Mutations at the interface of a nanobody with a DUF3562 domain-containing protein

The starting design is a nanobody (VHH) of 124 residues, modelled against the DUF3562 domain-containing protein of Syntrophus, or possibly a single domain of it.

Target sequence: MEPLKLGEETERKKHQQSIEDLCRLLEMPMEKISAAYAQELEMMRHTAKIKEFLPILVSRKVKSFLRRP

Starting nanobody: QVQLVESGGGLVQAGDSLTLSCAASGRTFSILIEGWFRQHPGKEREFVASIIVSDGSTYYADSVKGRFTISRDDVKNMVYLQMNSLKPEDTAVYYCAAIGADGDNPGYDGFDYWGQGTQVTVSS

A model of the two together, with the target as the first chain:
């Protein structure tokens, strides 16, 4: 396992905050939101050129997916 | 939903400064990230600069770091690109762009909304 860098810790905290915000917005269990978020993050991580956008882009995608009519 | 209109482009000499403006209208409360791209003749649009609305964080392409500054006026819903020490290589059409809360575009790092572009020409 590779040790976390300071930038990576900051990124993880932003992802966790985004997950918590999504839970409040969608009124859904943390477990469901975290699972959907992690799946979308893994898919986007490999193609994102600006990693700092990922919490915003993943949150947007998770919200769209889970709010389907 | 969101309309973006650029202004401030023009013809300048190498070494000059120029400020581009981007006015946003419509559902502006949904804007998450604003940025600038540019397109050289015959090439794809390339990222220049961005600002995250929620915390003011900025990001720049390496080619413009130290010369260009992006800023945002939240009251006026305006975004600015201050371009200093301009070079002929900066000649391009500059586009204002935004990532919105309701967008889903996978291309261009998720930028959904685009202005019509403003020409910047830097002569030597």
């Amino acid at each position: 396992m590779e040790p976390l860098k300071l930038g990576e810790e900051t990124e993880r905290k932003k992802h966790q905050q985004s997950i918590e915000d999504l839970c409040r917005l969608l009124e859904m269990p943390m477990e469901k939101i975290s699972a959907a978020y992690a799946q979308e993050l893994e898919m986007m991580r490999h193609t994102a050129k600006i990693k700092e956008f990922l919490p915003i882009l993943v949150s947007r995608k998770v919200k769209s997916f889970l709010r389907r009519p | 939903q969101v309309q973006l209109v650029e202004s401030g482009g023009g013809l300048v000499q190498a070494g000059d400064s120029l400020t581009l403006s981007c006015a946003a209208s419509g559902r502006t409360f949904s804007i998450l990230i604003e940025g600038w791209f540019r397109q050289h003749p015959g090439k794809e649009r390339e990222f220049v600069a961005s600002i995250i609305v929620s915390d003011g964080s900025t990001y720049y392409a390496d080619s413009v770091k130290g010369r260009f500054t992006i800023s945002r006026d939240d009251v006026k819903n305006m975004v600015y690109l201050q371009m200093n020490s301009l070079k002929p290589e900066d000649t391009a059409v500059y586009y204002c762009a935004a990532i919105g809360a309701d967008g889903d575009n996978p291309g261009y790092d998720g930028f959904d909304y685009w202005g019509q572009g403003t020409q910047v020409t830097v002569s030597s």

Every structure here is computed, and every effect on binding is a prediction rather than a measurement. Numbering runs sequentially along each chain, not by an antibody scheme.

The nanobody sits against helical residues of the target and an adjoining loop. Its Ile33, Ser50, Ile99 and Phe111 gather around target Phe53, while its Leu32, Ile33 and Ile52 cover target Ile56. Framework Phe47 meets target Ile50, and Tyr59 lies against target Glu52. In CDR3, Asp109 hydrogen-bonds to the backbone of target Lys49, and Asp112 and the backbones of Gly100 and Gly103 hold target Arg60. Each round mutates the nanobody and is compared with the parent, the best design up to that point.

Round 1. Threonine in place of Val53 in CDR2, with phenylalanine in place of Tyr108 in CDR3, is predicted to be neutral. Neither position keeps up a contact with the target before or after, which probably explains why gaining or losing a hydroxyl matters little. The parent is unchanged.

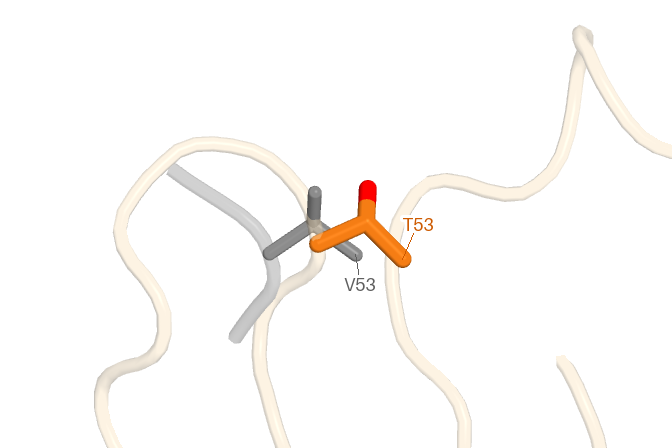
Threonine in place of Val53, with no target residue near enough to draw; close-ups show old side chains in gray, new ones in orange and target residues in blue. The close-ups each come from a single predicted structure, whose polar contacts are dashed; the text follows the consensus of the predictions, so the two can differ.

Round 2. With serine in place of Gly100 and glutamate in place of Ala101, both in CDR3, the nanobody is expected to be a stronger binder. Position 100 keeps its backbone hydrogen bond to target Arg60. Where alanine only grazed that arginine, the longer, negatively charged glutamate forms a salt bridge with target Lys63. This is the likelier source of the gain, though the mutations are not separated. Both enter the parent.

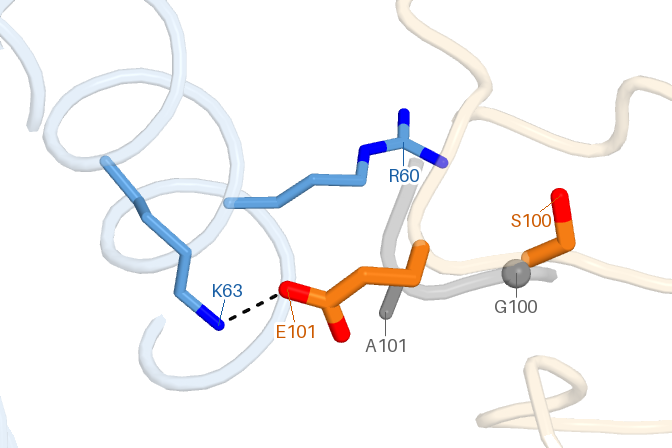
Serine in place of Gly100 and glutamate in place of Ala101, with target Arg60 and Lys63.

Round 3. Serine in place of Pro106 and isoleucine in place of Asp109, both in CDR3, are computed to be unfavorable. Position 106 stays clear of the target. Isoleucine rests against target Lys49 and Ile50 but cannot make aspartate's hydrogen bond to the Lys49 backbone, and it loses touch with target Phe53. A new hydrogen bond from nanobody Asn105 to target Arg60 apparently does not compensate, and the pair is dropped.

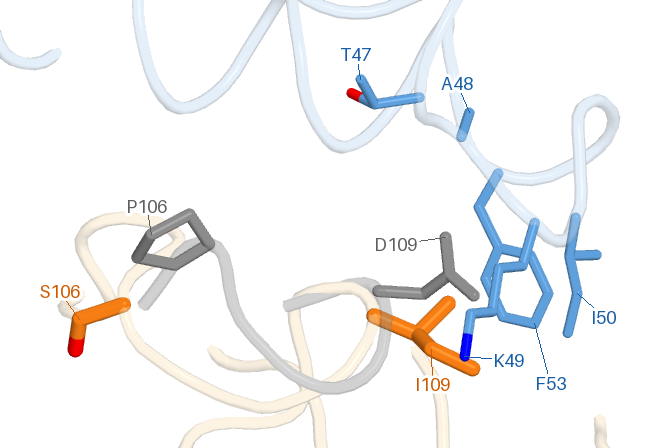
Serine in place of Pro106 and isoleucine in place of Asp109, with target residues Thr47 to Ile50 and Phe53.

Round 4. Proline in place of Ile33 in CDR1, asparagine in place of Asp109 and arginine in place of Phe111 in CDR3 are predicted to be strongly deleterious. The variant cannot be placed reliably on the target. All three original residues touch target Phe53, so a charge beside that ring, or a proline distorting CDR1, could plausibly disrupt the hydrophobic cluster. The parent stands.

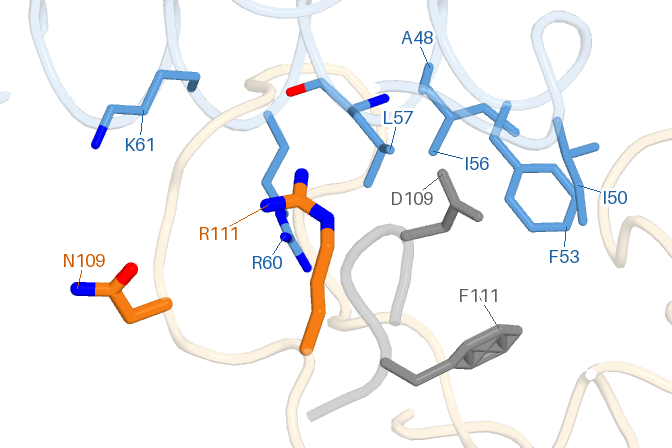
Asparagine in place of Asp109 and arginine in place of Phe111, overlaid on the parent's pose near target Ile50, Phe53 and Arg60.

Round 5. Tyrosine in place of Leu32 in CDR1, together with asparagine in place of Asp109, is expected to hurt. Tyrosine preserves the contact with target Ile56 and adds a hydrogen bond to target Lys63. Asparagine hydrogen-bonds to the backbone of target Lys49 and Ile50. These apparently sound contacts do not explain the result, and neither mutation is kept.

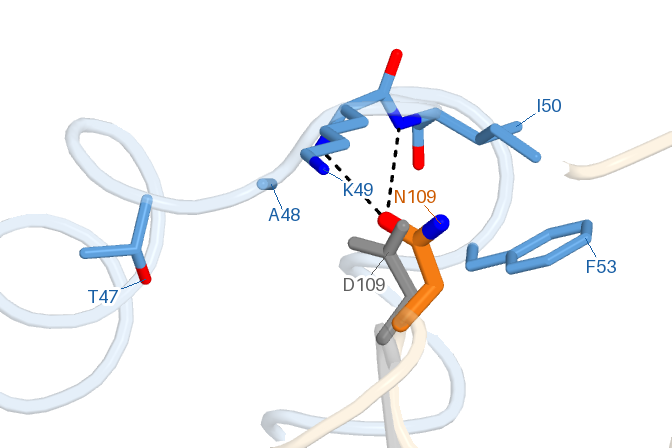
Asparagine in place of Asp109, with target residues Thr47 to Ile50 and Phe53.

Round 6. Lysine in place of Ser54 in CDR2 and methionine in place of Phe111 are predicted to be beneficial. Serine had no lasting partner, whereas lysine reaches target Asp21 in a salt bridge. Methionine, flexible but still hydrophobic, takes over the packing against target Phe53. Nanobody Ser57 also gains a hydrogen bond to target Lys14, and framework Phe37 meets target Ile50. The broader interface may account for the gain, and this variant becomes the parent.

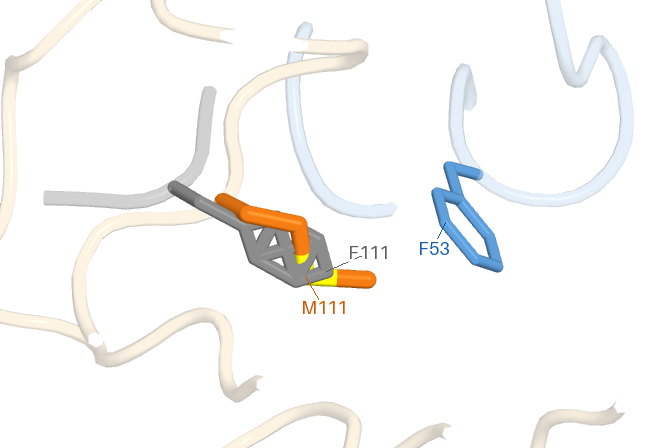
Methionine in place of Phe111, beside target Phe53.

Round 7. Proline in place of Tyr108 and isoleucine in place of Asp109 are computed to be favorable. In the current parent, tyrosine leans on target Lys49, and aspartate hydrogen-bonds to the backbone of target Lys49 and Ile50. Isoleucine gives up those bonds and only brushes the target, but proline keeps the Lys49 contact and adds a hydrogen bond between the two backbones. Its ring may fix CDR3 in a suitable shape, making aspartate dispensable here in a way it perhaps was not in round 3. Both mutations are carried forward.

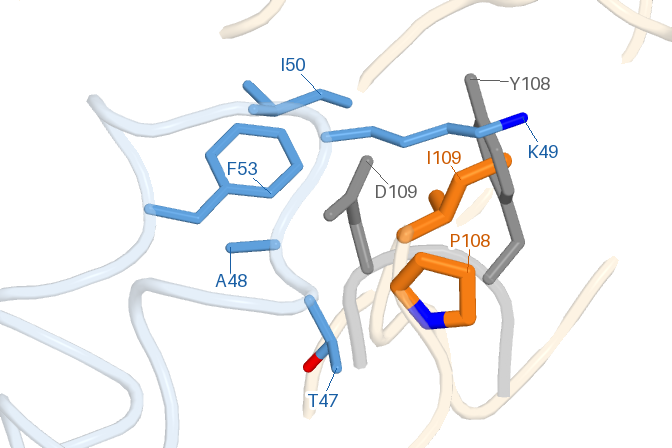
Proline in place of Tyr108 and isoleucine in place of Asp109, with target residues Thr47 to Ile50 and Phe53.

Round 8. A variant with threonine in place of Ser100, aspartate in place of Glu101 and methionine in place of Asp112, all in CDR3, is expected to be a much weaker binder. No dependable binding mode emerges. Methionine cannot replace the salt bridge to target Arg60, and the shorter aspartate may fall short of target Lys63, so both charge pairs could be at risk. The parent is retained.

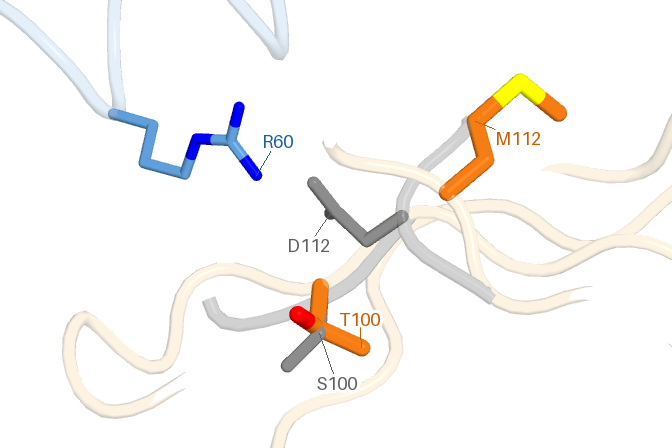
Threonine in place of Ser100 and methionine in place of Asp112, overlaid on the parent's pose at target Arg60.

Round 9. Histidine in place of Lys54 and glutamine in place of Asp55 in CDR2, with tyrosine in place of Asp112, are predicted to be highly deleterious. The original residues form salt bridges with target Asp21, Lys14 and Arg60, respectively, and their replacements are largely uncharged. That loss may be why the position of the nanobody becomes uncertain, although no single mutation can be blamed. All are discarded.

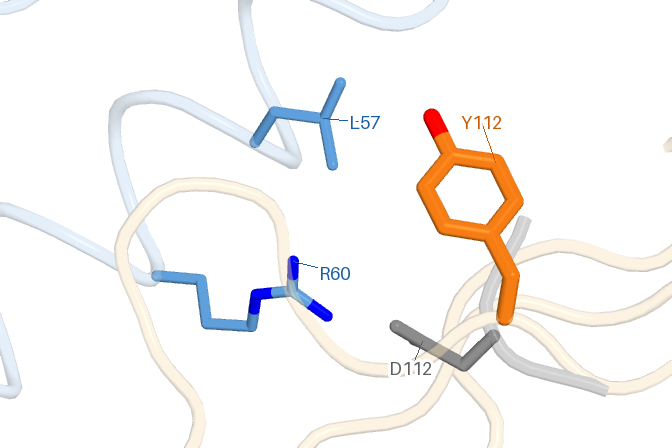
Tyrosine in place of Asp112, overlaid on the parent's pose with target Leu57 and Arg60.

Round 10. Alanine in place of Lys54 and arginine in place of Gly103 in CDR3 are expected to hurt substantially. Alanine loses the salt bridge to target Asp21. Arginine keeps the backbone hydrogen bond to target Arg60 but brings a like charge close to it. CDR3 seems to shift, as its Asp104 and Asn105 gain hydrogen bonds to target Ser64 and Lys61 while its Pro108 lets go of target Lys49. The parent stays.

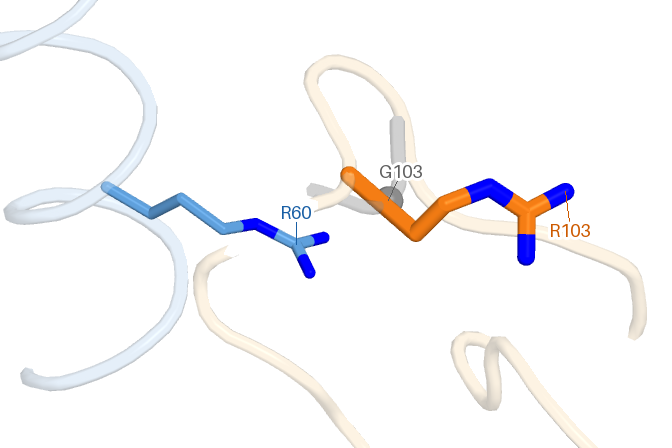
Arginine in place of Gly103, with target Arg60.

Round 11. Phenylalanine in place of Ile99 and isoleucine in place of Glu101, both in CDR3, are computed to be very unfavorable, leaving no trustworthy model of the complex. Ile99 fits against target Phe53 and Leu57, where a rigid ring may be too bulky, and isoleucine at 101 has no charge to offer target Lys63. Neither is adopted.

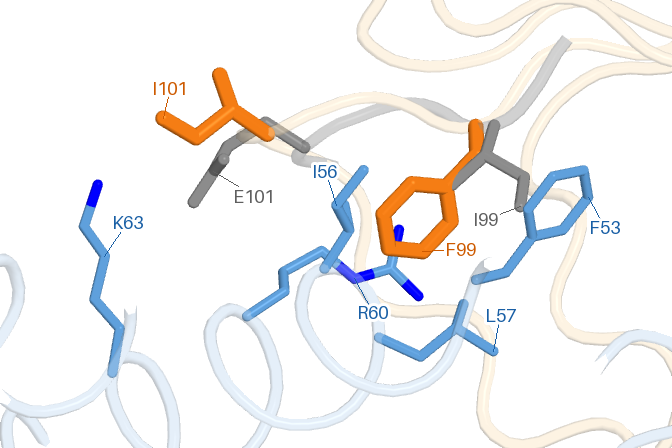
Phenylalanine in place of Ile99 and isoleucine in place of Glu101, with target Phe53, Ile56, Leu57, Arg60 and Lys63.

Round 12. With lysine in place of Tyr59 in CDR2 and leucine in place of Pro108, the design is expected to be a far weaker binder. Lysine adds a salt bridge to target Glu52 and touches target Ile50. However, leucine loses the backbone bond to target Lys49 and scarcely reaches it, while nanobody Asp55 and Ser57 both release target Lys14. These losses seem to outweigh the new charge pair, and the parent remains.

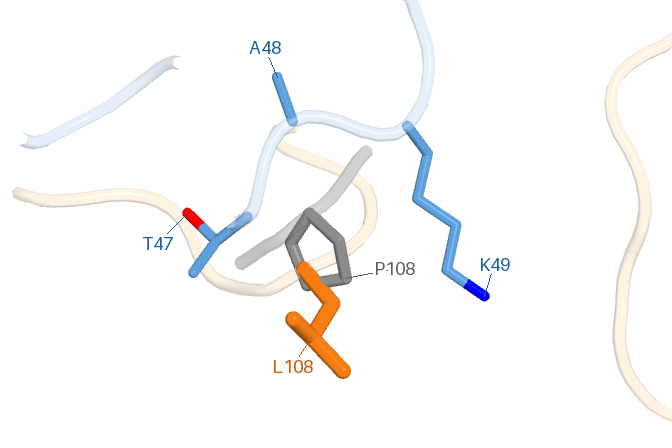
Leucine in place of Pro108, with target Thr47, Ala48 and Lys49.

Round 13. Tyrosine in place of Pro108 and phenylalanine in place of Met111, both returns to the starting residues, are predicted to be strongly deleterious. Tyrosine lies against target Met44 and Thr47, abandoning target Lys49. Phenylalanine still meets target Phe53, but nanobody Phe37, Ser57 and Ile99 lose their contacts with target Ile50, Lys14 and Phe53, respectively. With isoleucine now at 109, the aromatic pair may seat the nanobody less well. It is not kept.

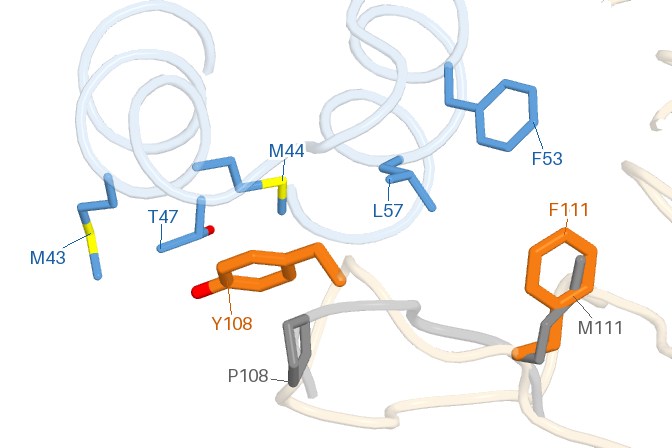
Tyrosine in place of Pro108 and phenylalanine in place of Met111, with the parent overlaid on the new pose near target Met44, Thr47 and Phe53.

Round 14. Glycine in place of Ser100, valine in place of Pro108 and serine in place of Asp112 are computed to be markedly unfavorable. Glycine preserves the backbone bond to target Arg60, but serine at 112 loses the salt bridge to it. Valine touches target Lys49 without proline's backbone hydrogen bond. Either loss could be responsible, and the parent is unchanged.

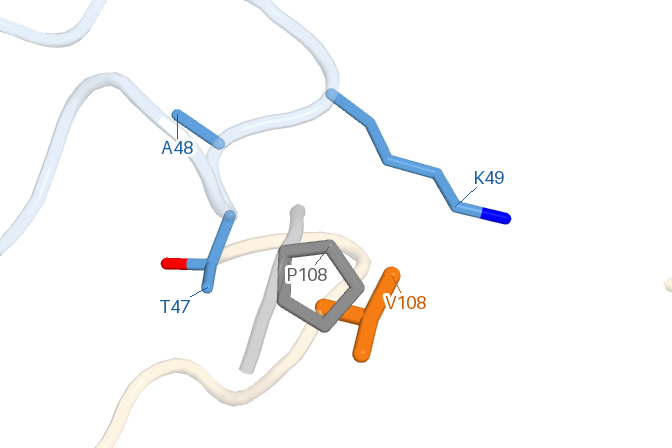
Valine in place of Pro108, with target Thr47, Ala48 and Lys49.

Round 15. Valine in place of Ile33, leucine in place of Thr58 in CDR2 and serine in place of Pro106 are expected to help. The smaller valine still covers target Phe53 and Ile56, and position 58 remains out of contact. Serine comes just within reach of target Met44 and Lys61, and the backbone of neighboring Asn105 gains a hydrogen bond to target Arg60. Removing this proline may let CDR3 settle, though the same mutation was part of the unfavorable pair in round 3. All three enter the parent.

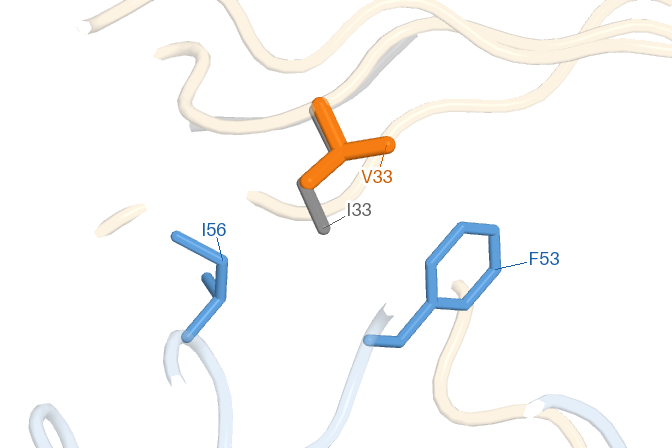
Valine in place of Ile33, with target Phe53 and Ile56.

Round 16. Glutamate in place of Leu32 and arginine in place of Ser100 are predicted to be deleterious. Their contacts with target Ile56 and Arg60 persist, and new ones appear, including hydrogen bonds from nanobody Tyr59 and Gly110 to target Lys14 and Arg60. The contacts alone do not explain the decline, but a charge against isoleucine and one arginine beside another may both be costly. The pair is set aside.

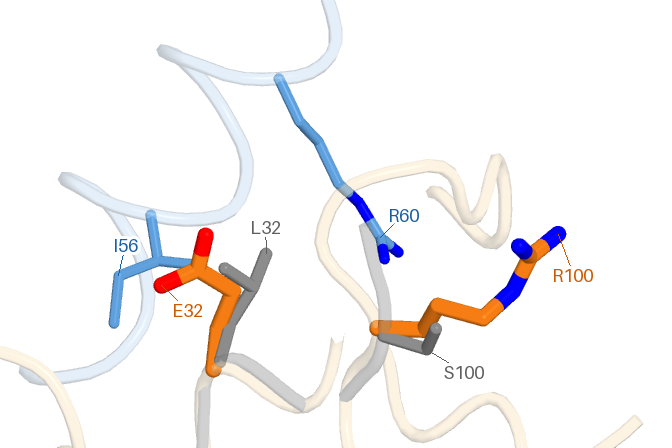
Glutamate in place of Leu32 and arginine in place of Ser100, with target Ile56 and Arg60.

Round 17. Phenylalanine in place of Tyr59 and serine in place of Asp104 in CDR3 are computed to make little difference. The ring still lies against target Glu52, suggesting that the hydroxyl is dispensable, and position 104 only skims target Arg60 with either side chain. The parent is kept.

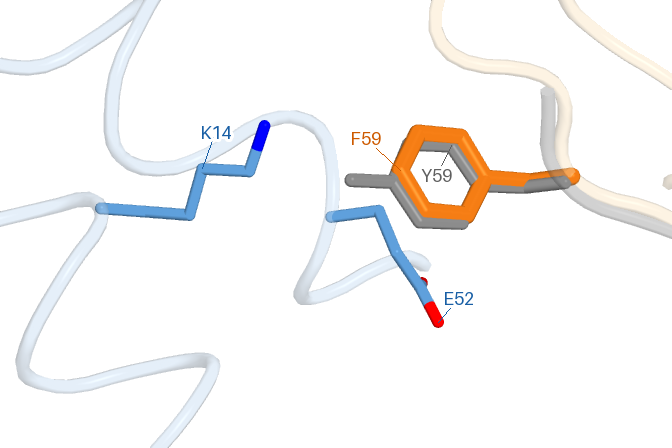
Phenylalanine in place of Tyr59, with target Lys14 and Glu52.

The best design is that of round 15, which also carries the mutations of rounds 2, 6 and 7. It is expected to be a much stronger binder than the start, and its interface is modelled with confidence.

Final nanobody: QVQLVESGGGLVQAGDSLTLSCAASGRTFSILVEGWFRQHPGKEREFVASIIVKDGSLYYADSVKGRFTISRDDVKNMVYLQMNSLKPEDTAVYYCAAISEDGDNSGPIGMDYWGQGTQVTVSS

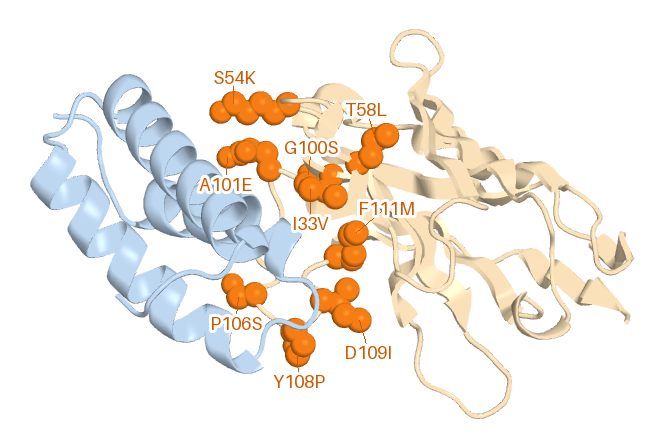
The final complex, with the target in pale blue, the nanobody in pale orange and side chains that differ from the start as orange spheres.

Because mutations always come in groups, preferences at single positions are inferences. The predictions favor a hydrophobic center over target Ile50, Phe53, Ile56 and Leu57, supplied by moderately sized nanobody side chains (Leu32, Val33, Ile52, Ile99, Ile109 and Met111) and the framework rings of Phe37 and Phe47. Around it they favor complementary charges, with nanobody Asp112, Glu101, Asp55 and Glu44 facing target Arg60, Lys63, Lys14 and Lys49, and nanobody Lys54 facing target Asp21. They also favor a CDR3 whose backbone reaches target Arg60 through positions 100, 103 and 105, and target Lys49 through a proline at 108, along with an aromatic ring at 59 against target Glu52.

The changes to avoid, on these predictions, are removing the charge at nanobody positions 54, 101 or 112, replacing Pro108 once isoleucine follows it, bringing arginine close to target Arg60, and putting charge or extra bulk into the hydrophobic center. An added salt bridge or hydrogen bond appears worthwhile only when the existing fit is preserved.